# Designing a nanobody against a pentapeptide repeat protein

The target is a pentapeptide repeat-containing protein from Vampirovibrio, possibly a single domain of it.

Target sequence: MADSHALNLIQEERYLEFNNYVDNAGGVVDLTGAHLRAYDLRKFKLQKADLSGAYLRSADLRSLDLSLARLDGASMKEAKVSGVLFPRYLSAQEIQLSLTFGTRLRADLQLMSLE

Starting nanobody, numbered sequentially rather than by an antibody scheme: QVQLVESGGGSVQAGGSLRLSCAASGNLSSINLLGWFRQAPGKEREGVAALYPSSGSTYYADSVKGRFTVSLDNAKNTVYLQMNSLKPEDTALYYCAALLLVLDSGNRVLSTKDYWGQGTQVTVSA

Predicted structure:
């Protein structure tokens, strides 16, 4: 279940308050299953966010560091992803498929084992 | 650069079949996904079928599963869409696409590039 306070701050574009809130929580925030379609997320600190199952269709993610985020089961059809740092367990194929068809992201165990 | 040329469109009665071809040329290294998209009048373009050249894995939209088959002839650099059991709702302009997503060693997106053909019309009459 998503943190309703954190989600409300994103939906109201209150990124300074969101970032302070997340900083006080050690960088972690529960956004599981969050409905984030078409939001501009570029100013939000999401590096350690749990975005598992989130709906990111058309969201603007450009240049975000998501390297420590949880994205299992998220979908991001038509999201803007230039410069995004994705978690290493997501292959280019999974990312491209989700961007194109809106499929839910799946961890690539082969990539996880090579670390 | 990548160039894509579609062919094989036309008119067919419901229940019929068509095979679309997409001849690809240019620098095809780094293509993540080769796919077919369609756009009917007044609707958004939607993905129909896709193939990963590296593994041969395929993906199909729910609306076409079991009726359409995507395949790749590496010797001819040609991707095909075999369309069987066609329905009037399959009527659309069909596009071939080659999609690149380039990541660095740390999994950062370095570039995204999409190459599209001009499209080929498929019309299915009742």
């Amino acid at each position: 279940m998503a943190d309703s306070h954190a989600l409300n701050l994103i939906q109201e574009e209150r990124y300074l308050e969101f970032n302070n809130y997340v900083d006080n929580a050690g960088g972690v925030v529960d956004l599981t299953g969050a409905h984030l379609r078409a939001y501009d997320l570029r100013k939000f600190k999401l590096q350690k966010a749990d975005l598992s199952g989130a709906y990111l269709r058309s969201a603007d993610l450009r240049s975000l560091d998501l390297s420590l985020a949880r994205l299992d089961g998220a979908s991001m059809k038509e999201a803007k992803v230039s410069g995004v740092l994705f978690p290493r367990y997501l292959s280019a194929q999974e990312i491209q498929l989700s961007l194109t068809f809106g499929t839910r992201l799946r961890a690539d165990l082969q990539l996880m084992s090579l670390e | 650069q990548v160039q894509l040329v579609e062919s094989g469109g036309g008119s067919v009665q419901a229940g019929g079949s068509l095979r679309l071809s997409c001849a690809a040329s240019g620098n095809l290294s780094s293509i993540n996904l080769l796919g077919w998209f369609r756009q009917a009048p007044g609707k958004e373009r939607e993905g129909v079928a896709a193939l990963y050249p590296s593994s041969g894995s395929t993906y199909y939209a729910d609306s076409v599963k079991g009726r359409f088959t995507v395949s790749l002839d590496n010797a001819k650099n040609t991707v095909y869409l075999q369309m069987n059991s066609l329905k009037p709702e399959d009527t659309a302009l069909y596009y071939c696409a080659a999609l690149l997503l380039v990541l660095d060693s740390g999994n950062r997106v370095l570039s995204t590039k999409d190459y599209w053909g001009q499209g080929t019309q498929v019309t299915v009459s009742a």

Every structure and binding outcome here is a computational prediction, and none comes from an experiment.

## CDR2, CDR1 and the target helix

Q: What does Tyr52→Ile + Leu110→Gln do to the starting nanobody?

A: The pair is predicted to improve binding. In CDR2, Tyr52 lies against target Gln93 and Leu97 and hydrogen-bonds to the Gln93 backbone, whereas isoleucine only touches Gln93. Binder Asn32 now reaches target Gln96 and binder Leu33 reaches Leu97, although binder Glu44 loses its salt bridge to target Arg57 and binder Ser54 its hydrogen bond to Gln93. Position 110, in CDR3, has no steady contact either way. The smaller residue at 52 may let CDR1 settle closer, but neither mutation is tested alone. This mutant becomes the current lead.

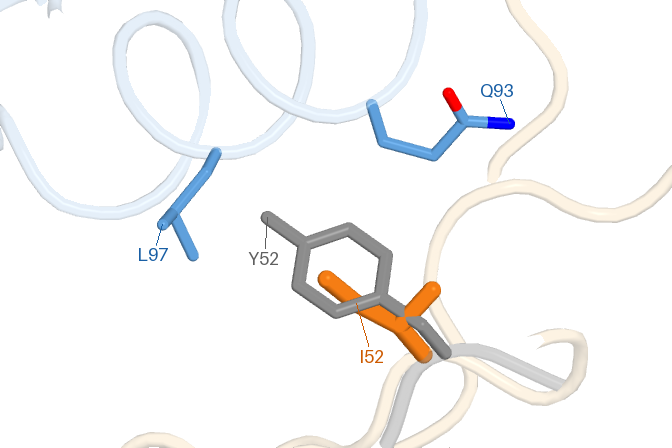
Tyr52→Ile beside target Gln93 and Leu97, with the old side chain gray, the new one orange and target residues blue. The close-ups each come from a single predicted structure, whose polar contacts are dashed; the text follows the consensus of the predictions, so the two can differ.

Q: How does Asn32→Gly in CDR1 compare with the current lead?

A: Predicted binding is about the same. Glycine gives up the asparagine's contact with target Gln96, and binder Leu99 leaves target Thr100, so both contacts seem dispensable. The lead keeps Asn32.

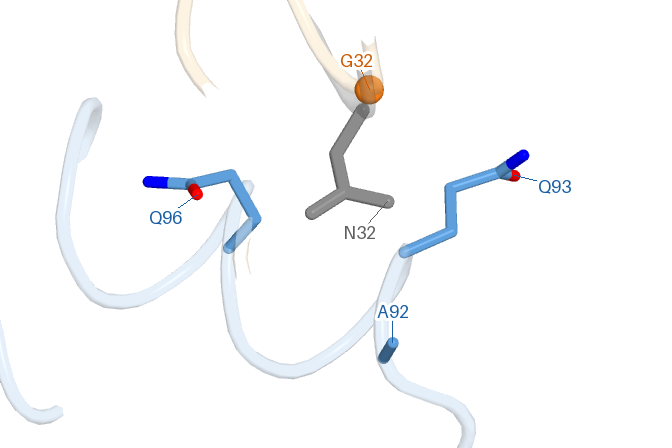
Asn32→Gly with target Ala92, Gln93 and Gln96.

Q: What follows from Leu33→Val + Leu99→Ile, in CDR1 and CDR3?

A: The result is a predicted loss, and neither mutation is kept. Binder Leu33 spans target Gln96, Leu97 and Thr100, while binder Leu99 covers Gln96 and Thr100. Both replacements reach only Gln96, and binder Val109 loses target Val81. These side chains branch close to the backbone and may cover the helix less well, though their effects cannot be separated.

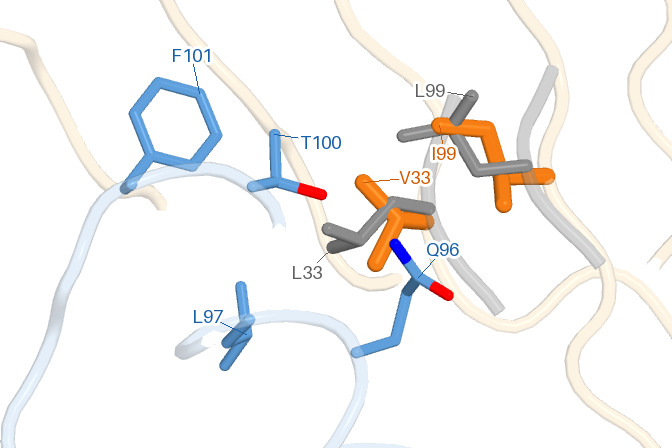
Leu33→Val + Leu99→Ile with target Gln96, Leu97, Thr100 and Phe101.

## CDR3 and the neighbouring loops

Q: What is the effect of Asn107→Leu in CDR3?

A: It is predicted to destabilize the complex and is dropped. Asn107 pairs its backbone with target Phe86, hydrogen-bonds to the backbones of Pro87 and Leu90, and rests against Arg88. Leucine merely grazes target Val84 and Leu85. Binder Arg108 finds the backbone of target Ser63, but binder Leu103 leaves Ala92. A bulkier, nonpolar side chain probably fits this polar stretch poorly and displaces the loop.

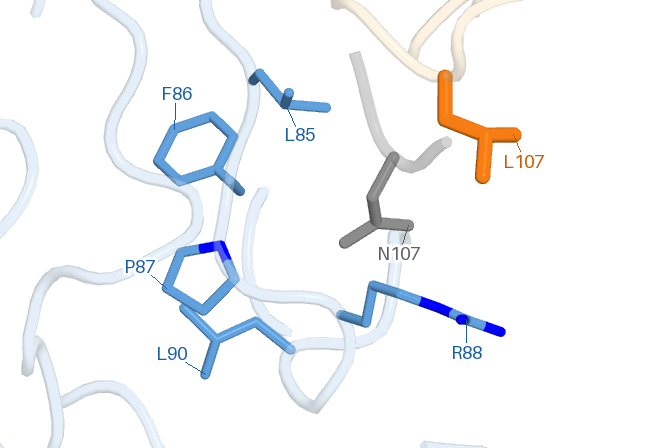
Asn107→Leu with target Leu85, Phe86, Pro87, Arg88 and Leu90.

Q: How does Leu33→Ile fare?

A: It leaves predicted binding essentially unchanged. Isoleucine retains target Gln96 and Leu97 but not Thr100, while the backbone of binder Leu101 gains a hydrogen bond to Gln96. Early branching is evidently tolerable at 33 when the side chain stays leucine-sized. The lead retains leucine.

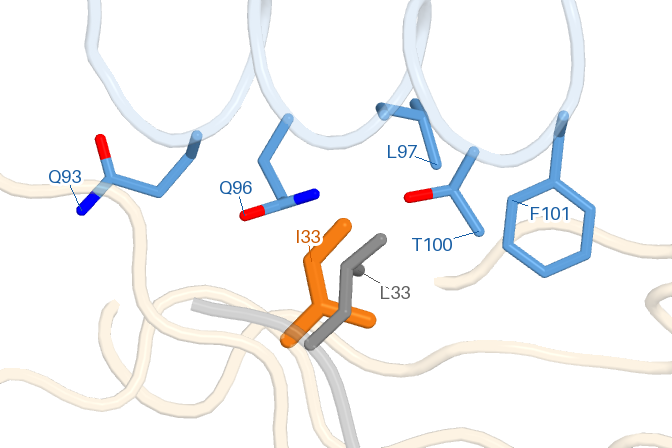
Leu33→Ile with target Gln93, Gln96, Leu97, Thr100 and Phe101.

Q: What happens with Leu101→Tyr in CDR3?

A: This mutant is predicted to impair binding and is set aside. Leucine sits against the nonpolar target residues Ala92 and Ile95, whereas tyrosine meets target Val81, Gln96 and Leu99. Binder Leu99 also loses Thr100, and binder Val109 loses Val81. The large ring seems unable to occupy leucine's place and may crowd its neighbours.

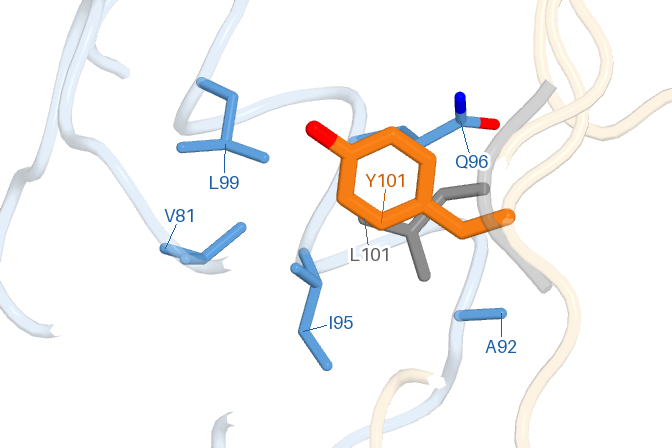
Leu101→Tyr with target Val81, Ala92, Ile95, Gln96 and Leu99.

Q: What about Ile52→Asn + Asn107→Phe?

A: Together they are predicted to diminish binding, so neither is adopted. Asn52 stays against target Gln93 and adds a hydrogen bond to it. Phe107 keeps the backbone pairing with target Phe86 and the contact with Arg88, but loses the bonds to Pro87 and Leu90. Binder Val109 also leaves target Val81. Bulk at 107 is a plausible cause, as with leucine, but position 52 may contribute.

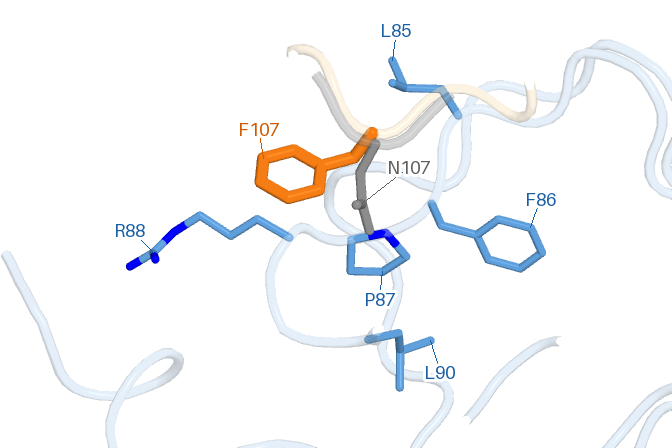
Asn107→Phe with target Leu85, Phe86, Pro87, Arg88 and Leu90.

Q: How does the complex respond to Ser54→Phe in CDR2?

A: The prediction shows no real change, and serine stays. Ser54 only brushes target Gln93, and phenylalanine finds no lasting partner. Binder Leu99 again leaves target Thr100 without apparent cost. Position 54 seems too peripheral for a ring to matter.

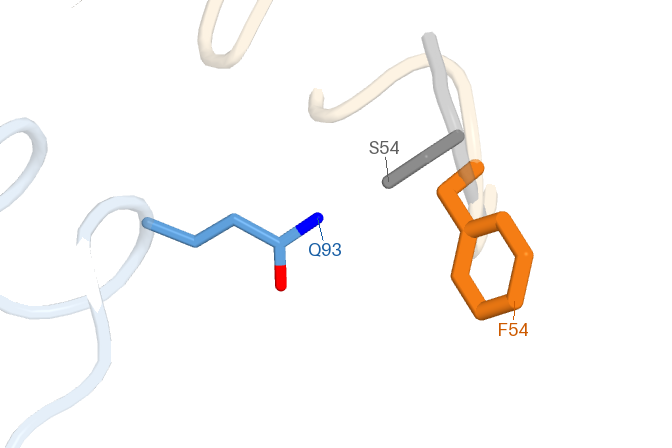
Ser54→Phe with target Gln93.

Q: What comes of Leu33→Ile + Leu100→Asn?

A: The combination is predicted to be neutral and is not carried forward. Ile33 behaves as it does alone, dropping target Thr100 while the backbone of binder Leu101 bonds to Gln96. At position 100 in CDR3, both residues just skim Gln96, suggesting that a hydrophobic side chain is unnecessary there.

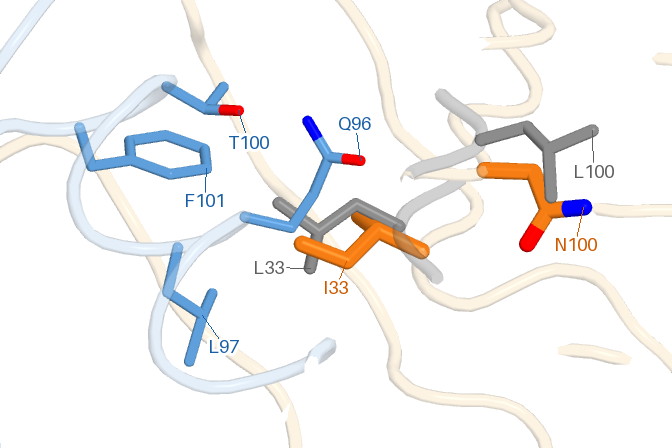
Leu33→Ile + Leu100→Asn with target Gln96, Leu97, Thr100 and Phe101.

## Along the CDR3 loop

Q: What does Leu100→Arg do?

A: It is predicted to stabilize the complex, and this mutant becomes the current lead. The contacts do not explain why: arginine, like leucine, scarcely meets target Gln96, and binder Leu101 loses Ile95. A charged side chain may suit a position so little covered by the target, although the polar asparagine mutant shows no such benefit.

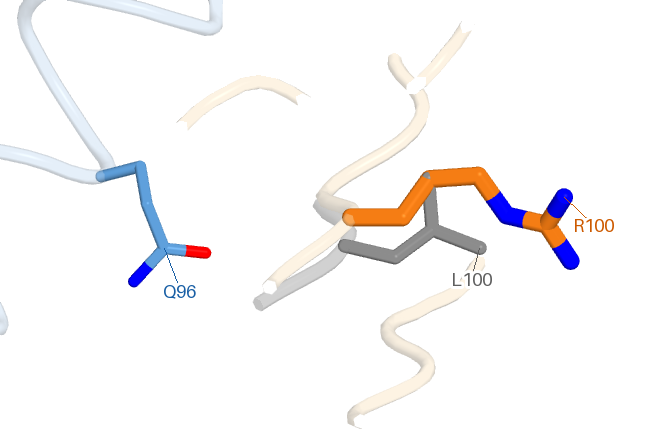
Leu100→Arg with target Gln96.

Q: What is the outcome of Gly106→Val + Val109→Asn?

A: The predicted loss is large, and both mutations are discarded. Gly106 lightly touches target Leu85 and Phe86. Val109 nestles against target Val81 and Phe86 and pairs its backbone with Gly83 and Val84. Neither replacement holds a steady contact, and binder Asn32 loses target Ala92, though binder Leu101 regains Ile95. Asparagine may be too polar for this hydrophobic patch, or valine may forbid a bend that glycine allows. The pair cannot tell us which.

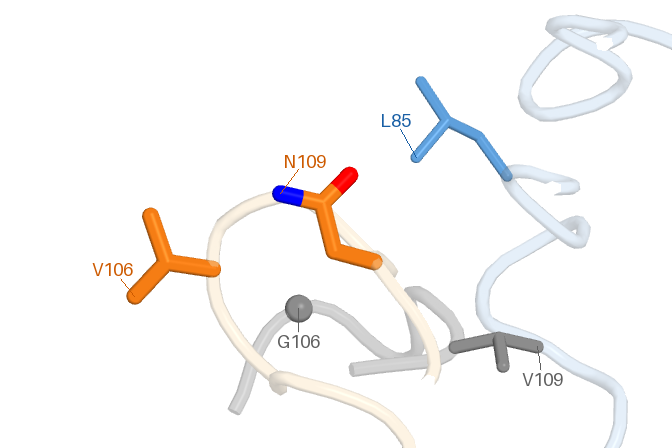
Val109→Asn + Gly106→Val near target Leu85, with the old binder laid onto the new pose.

Q: Where does Ala50→Phe + Arg108→Leu leave the design?

A: It is predicted to impair binding severely and is not kept. In the lead, Ala50 of CDR2 touches target Phe101, while Arg108 hydrogen-bonds to the backbone of target Gly83 and lies along Gly83, Val84 and Leu85. The mutant cannot be placed reliably on the target, so its contacts are unknown. A ring at 50 might collide with Phe101, and leucine lacks arginine's reach and polar tip, but either explanation is conjecture.

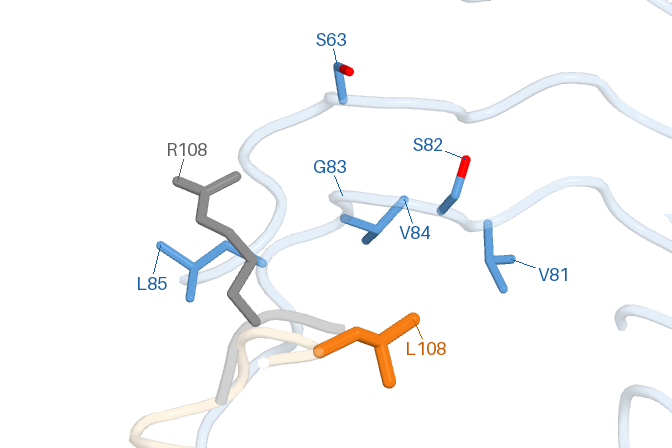
Arg108→Leu with target Ser63, Val81, Ser82, Gly83, Val84 and Leu85.

Q: What is the effect of Lys113→Tyr?

A: Predicted binding holds level, and lysine remains. Neither residue engages the target steadily, which probably explains why trading a charge for a ring matters so little.

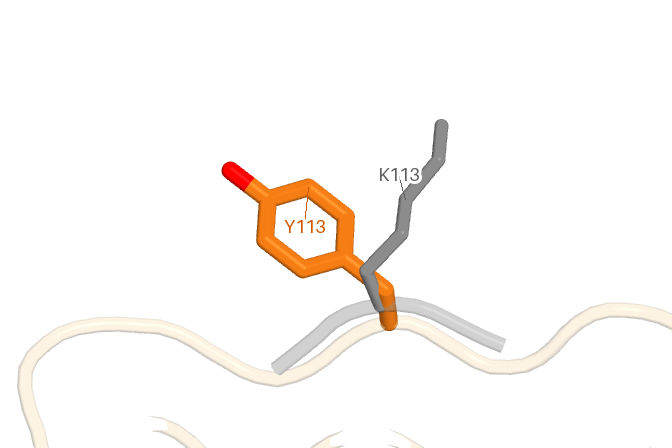
Lys113→Tyr, with no target residue close enough to draw.

Q: And Ser111→Pro?

A: This mutation is predicted to boost binding and joins the current lead. Neither residue makes steady contact with the target, but binder Leu101 now rests on Ile95 and Gln96 and hydrogen-bonds to Gln96 through its backbone. Meanwhile, binder Asn32 loses target Ala92 and Gln93, and binder Val109 loses its backbone bond to Gly83. Proline restricts the backbone, so it may hold CDR3 in a shape that suits the helix.

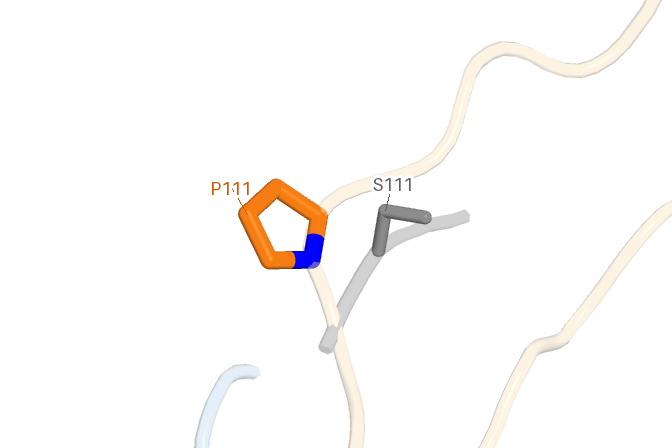
Ser111→Pro, with no target residue near enough to show.

## Contacts with the target loop and helix

Q: How does Asn107→Gly fare?

A: It makes no appreciable difference to predicted binding, so Asn107 stays. Glycine preserves the backbone pairing with target Phe86 but gives up Pro87, Arg88 and Leu90, while binder Asn32 regains Gln93. The asparagine's side-chain contacts thus appear optional, and the earlier leucine more likely suffers from poor fit than from their absence.

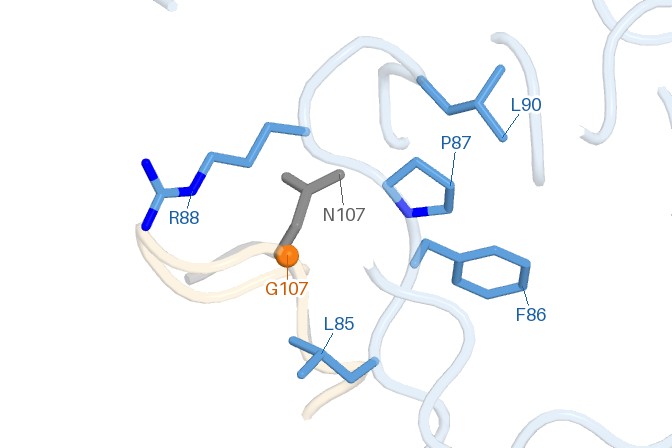
Asn107→Gly with target Leu85, Phe86, Pro87, Arg88 and Leu90.

Q: What happens with Ile52→Leu?

A: The complex is predicted to be about as stable as before, and isoleucine is retained. Both isomers lean on target Gln93. Binder Leu33 adds target Phe101 and binder Ser54 recovers its hydrogen bond to Gln93, a reminder that added contacts need not bring a predicted gain.

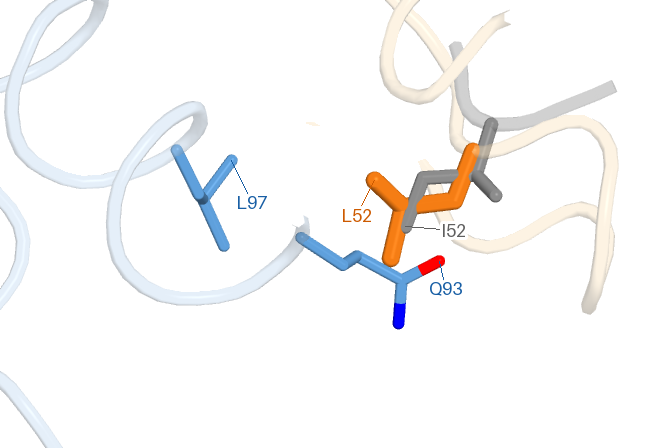
Ile52→Leu with target Gln93 and Leu97.

Q: What does Leu101→Gln do?

A: It is predicted to destabilize the complex and is left out. Glutamine still touches target Ala92, Ile95 and Gln96, and bonds to Gln96 through its side chain instead of its backbone. Binder Asn32 gains target Gln93 and binder Leu33 gains Phe101. The likely cost is a polar amide against nonpolar Ala92 and Ile95. Taken with tyrosine, this suggests that both shape and hydrophobicity count here.

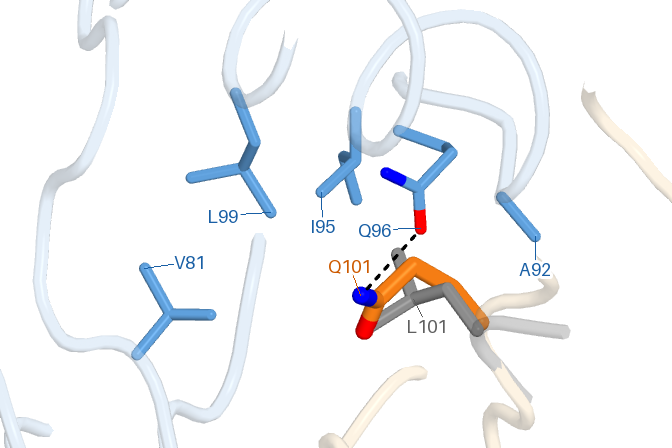
Leu101→Gln with target Val81, Ala92, Ile95, Gln96 and Leu99.

## The assembled interface

The best design carries Tyr52→Ile + Leu100→Arg + Leu110→Gln + Ser111→Pro. It is predicted to bind far better than the starting nanobody, and its interface is modelled with confidence.

Final sequence: QVQLVESGGGSVQAGGSLRLSCAASGNLSSINLLGWFRQAPGKEREGVAALIPSSGSTYYADSVKGRFTVSLDNAKNTVYLQMNSLKPEDTALYYCAALRLVLDSGNRVQPTKDYWGQGTQVTVSA

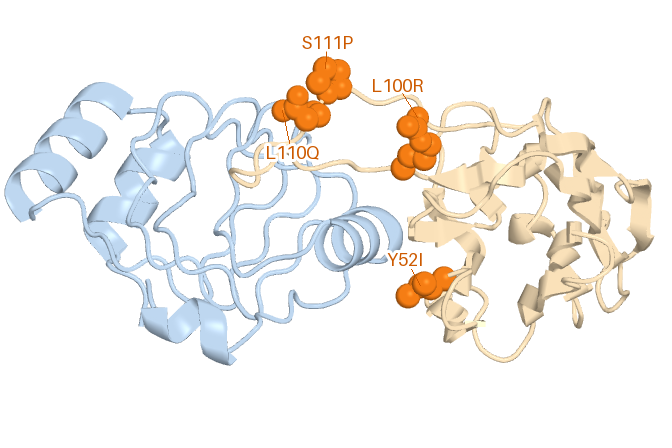
The final complex, with the target pale blue, the binder pale orange and side chains that differ from the start as orange spheres.

On the target helix from Ala92 to Phe101, the predictions favor medium-sized aliphatic side chains. Binder Leu101 and Leu103 cover Ala92 and Ile95, leucine or isoleucine serves at 33 against Gln96 and Leu97, and either serves at 52 beside Gln93. Binder Leu99 adds to the Gln96 contact, while binder Phe37, Ala50 and Tyr59 meet the helix around Thr100 and Phe101.

At the target loop from Gly83 to Leu90, the predictions favor backbone pairing with Val84 and Phe86, a compact asparagine or glycine at binder position 107, and keeping binder Gly106, Arg108 and Val109. They also favor Arg100 and Pro111, which hardly meet the target and may act indirectly. Binder positions 32, 54 and 113 tolerate the changes tried.

The predictions argue against tyrosine or glutamine at binder position 101, bulky hydrophobic residues at 107, and Leu33→Val + Leu99→Ile. They weigh most heavily against Gly106→Val + Val109→Asn and Ala50→Phe + Arg108→Leu, each known only as a pair.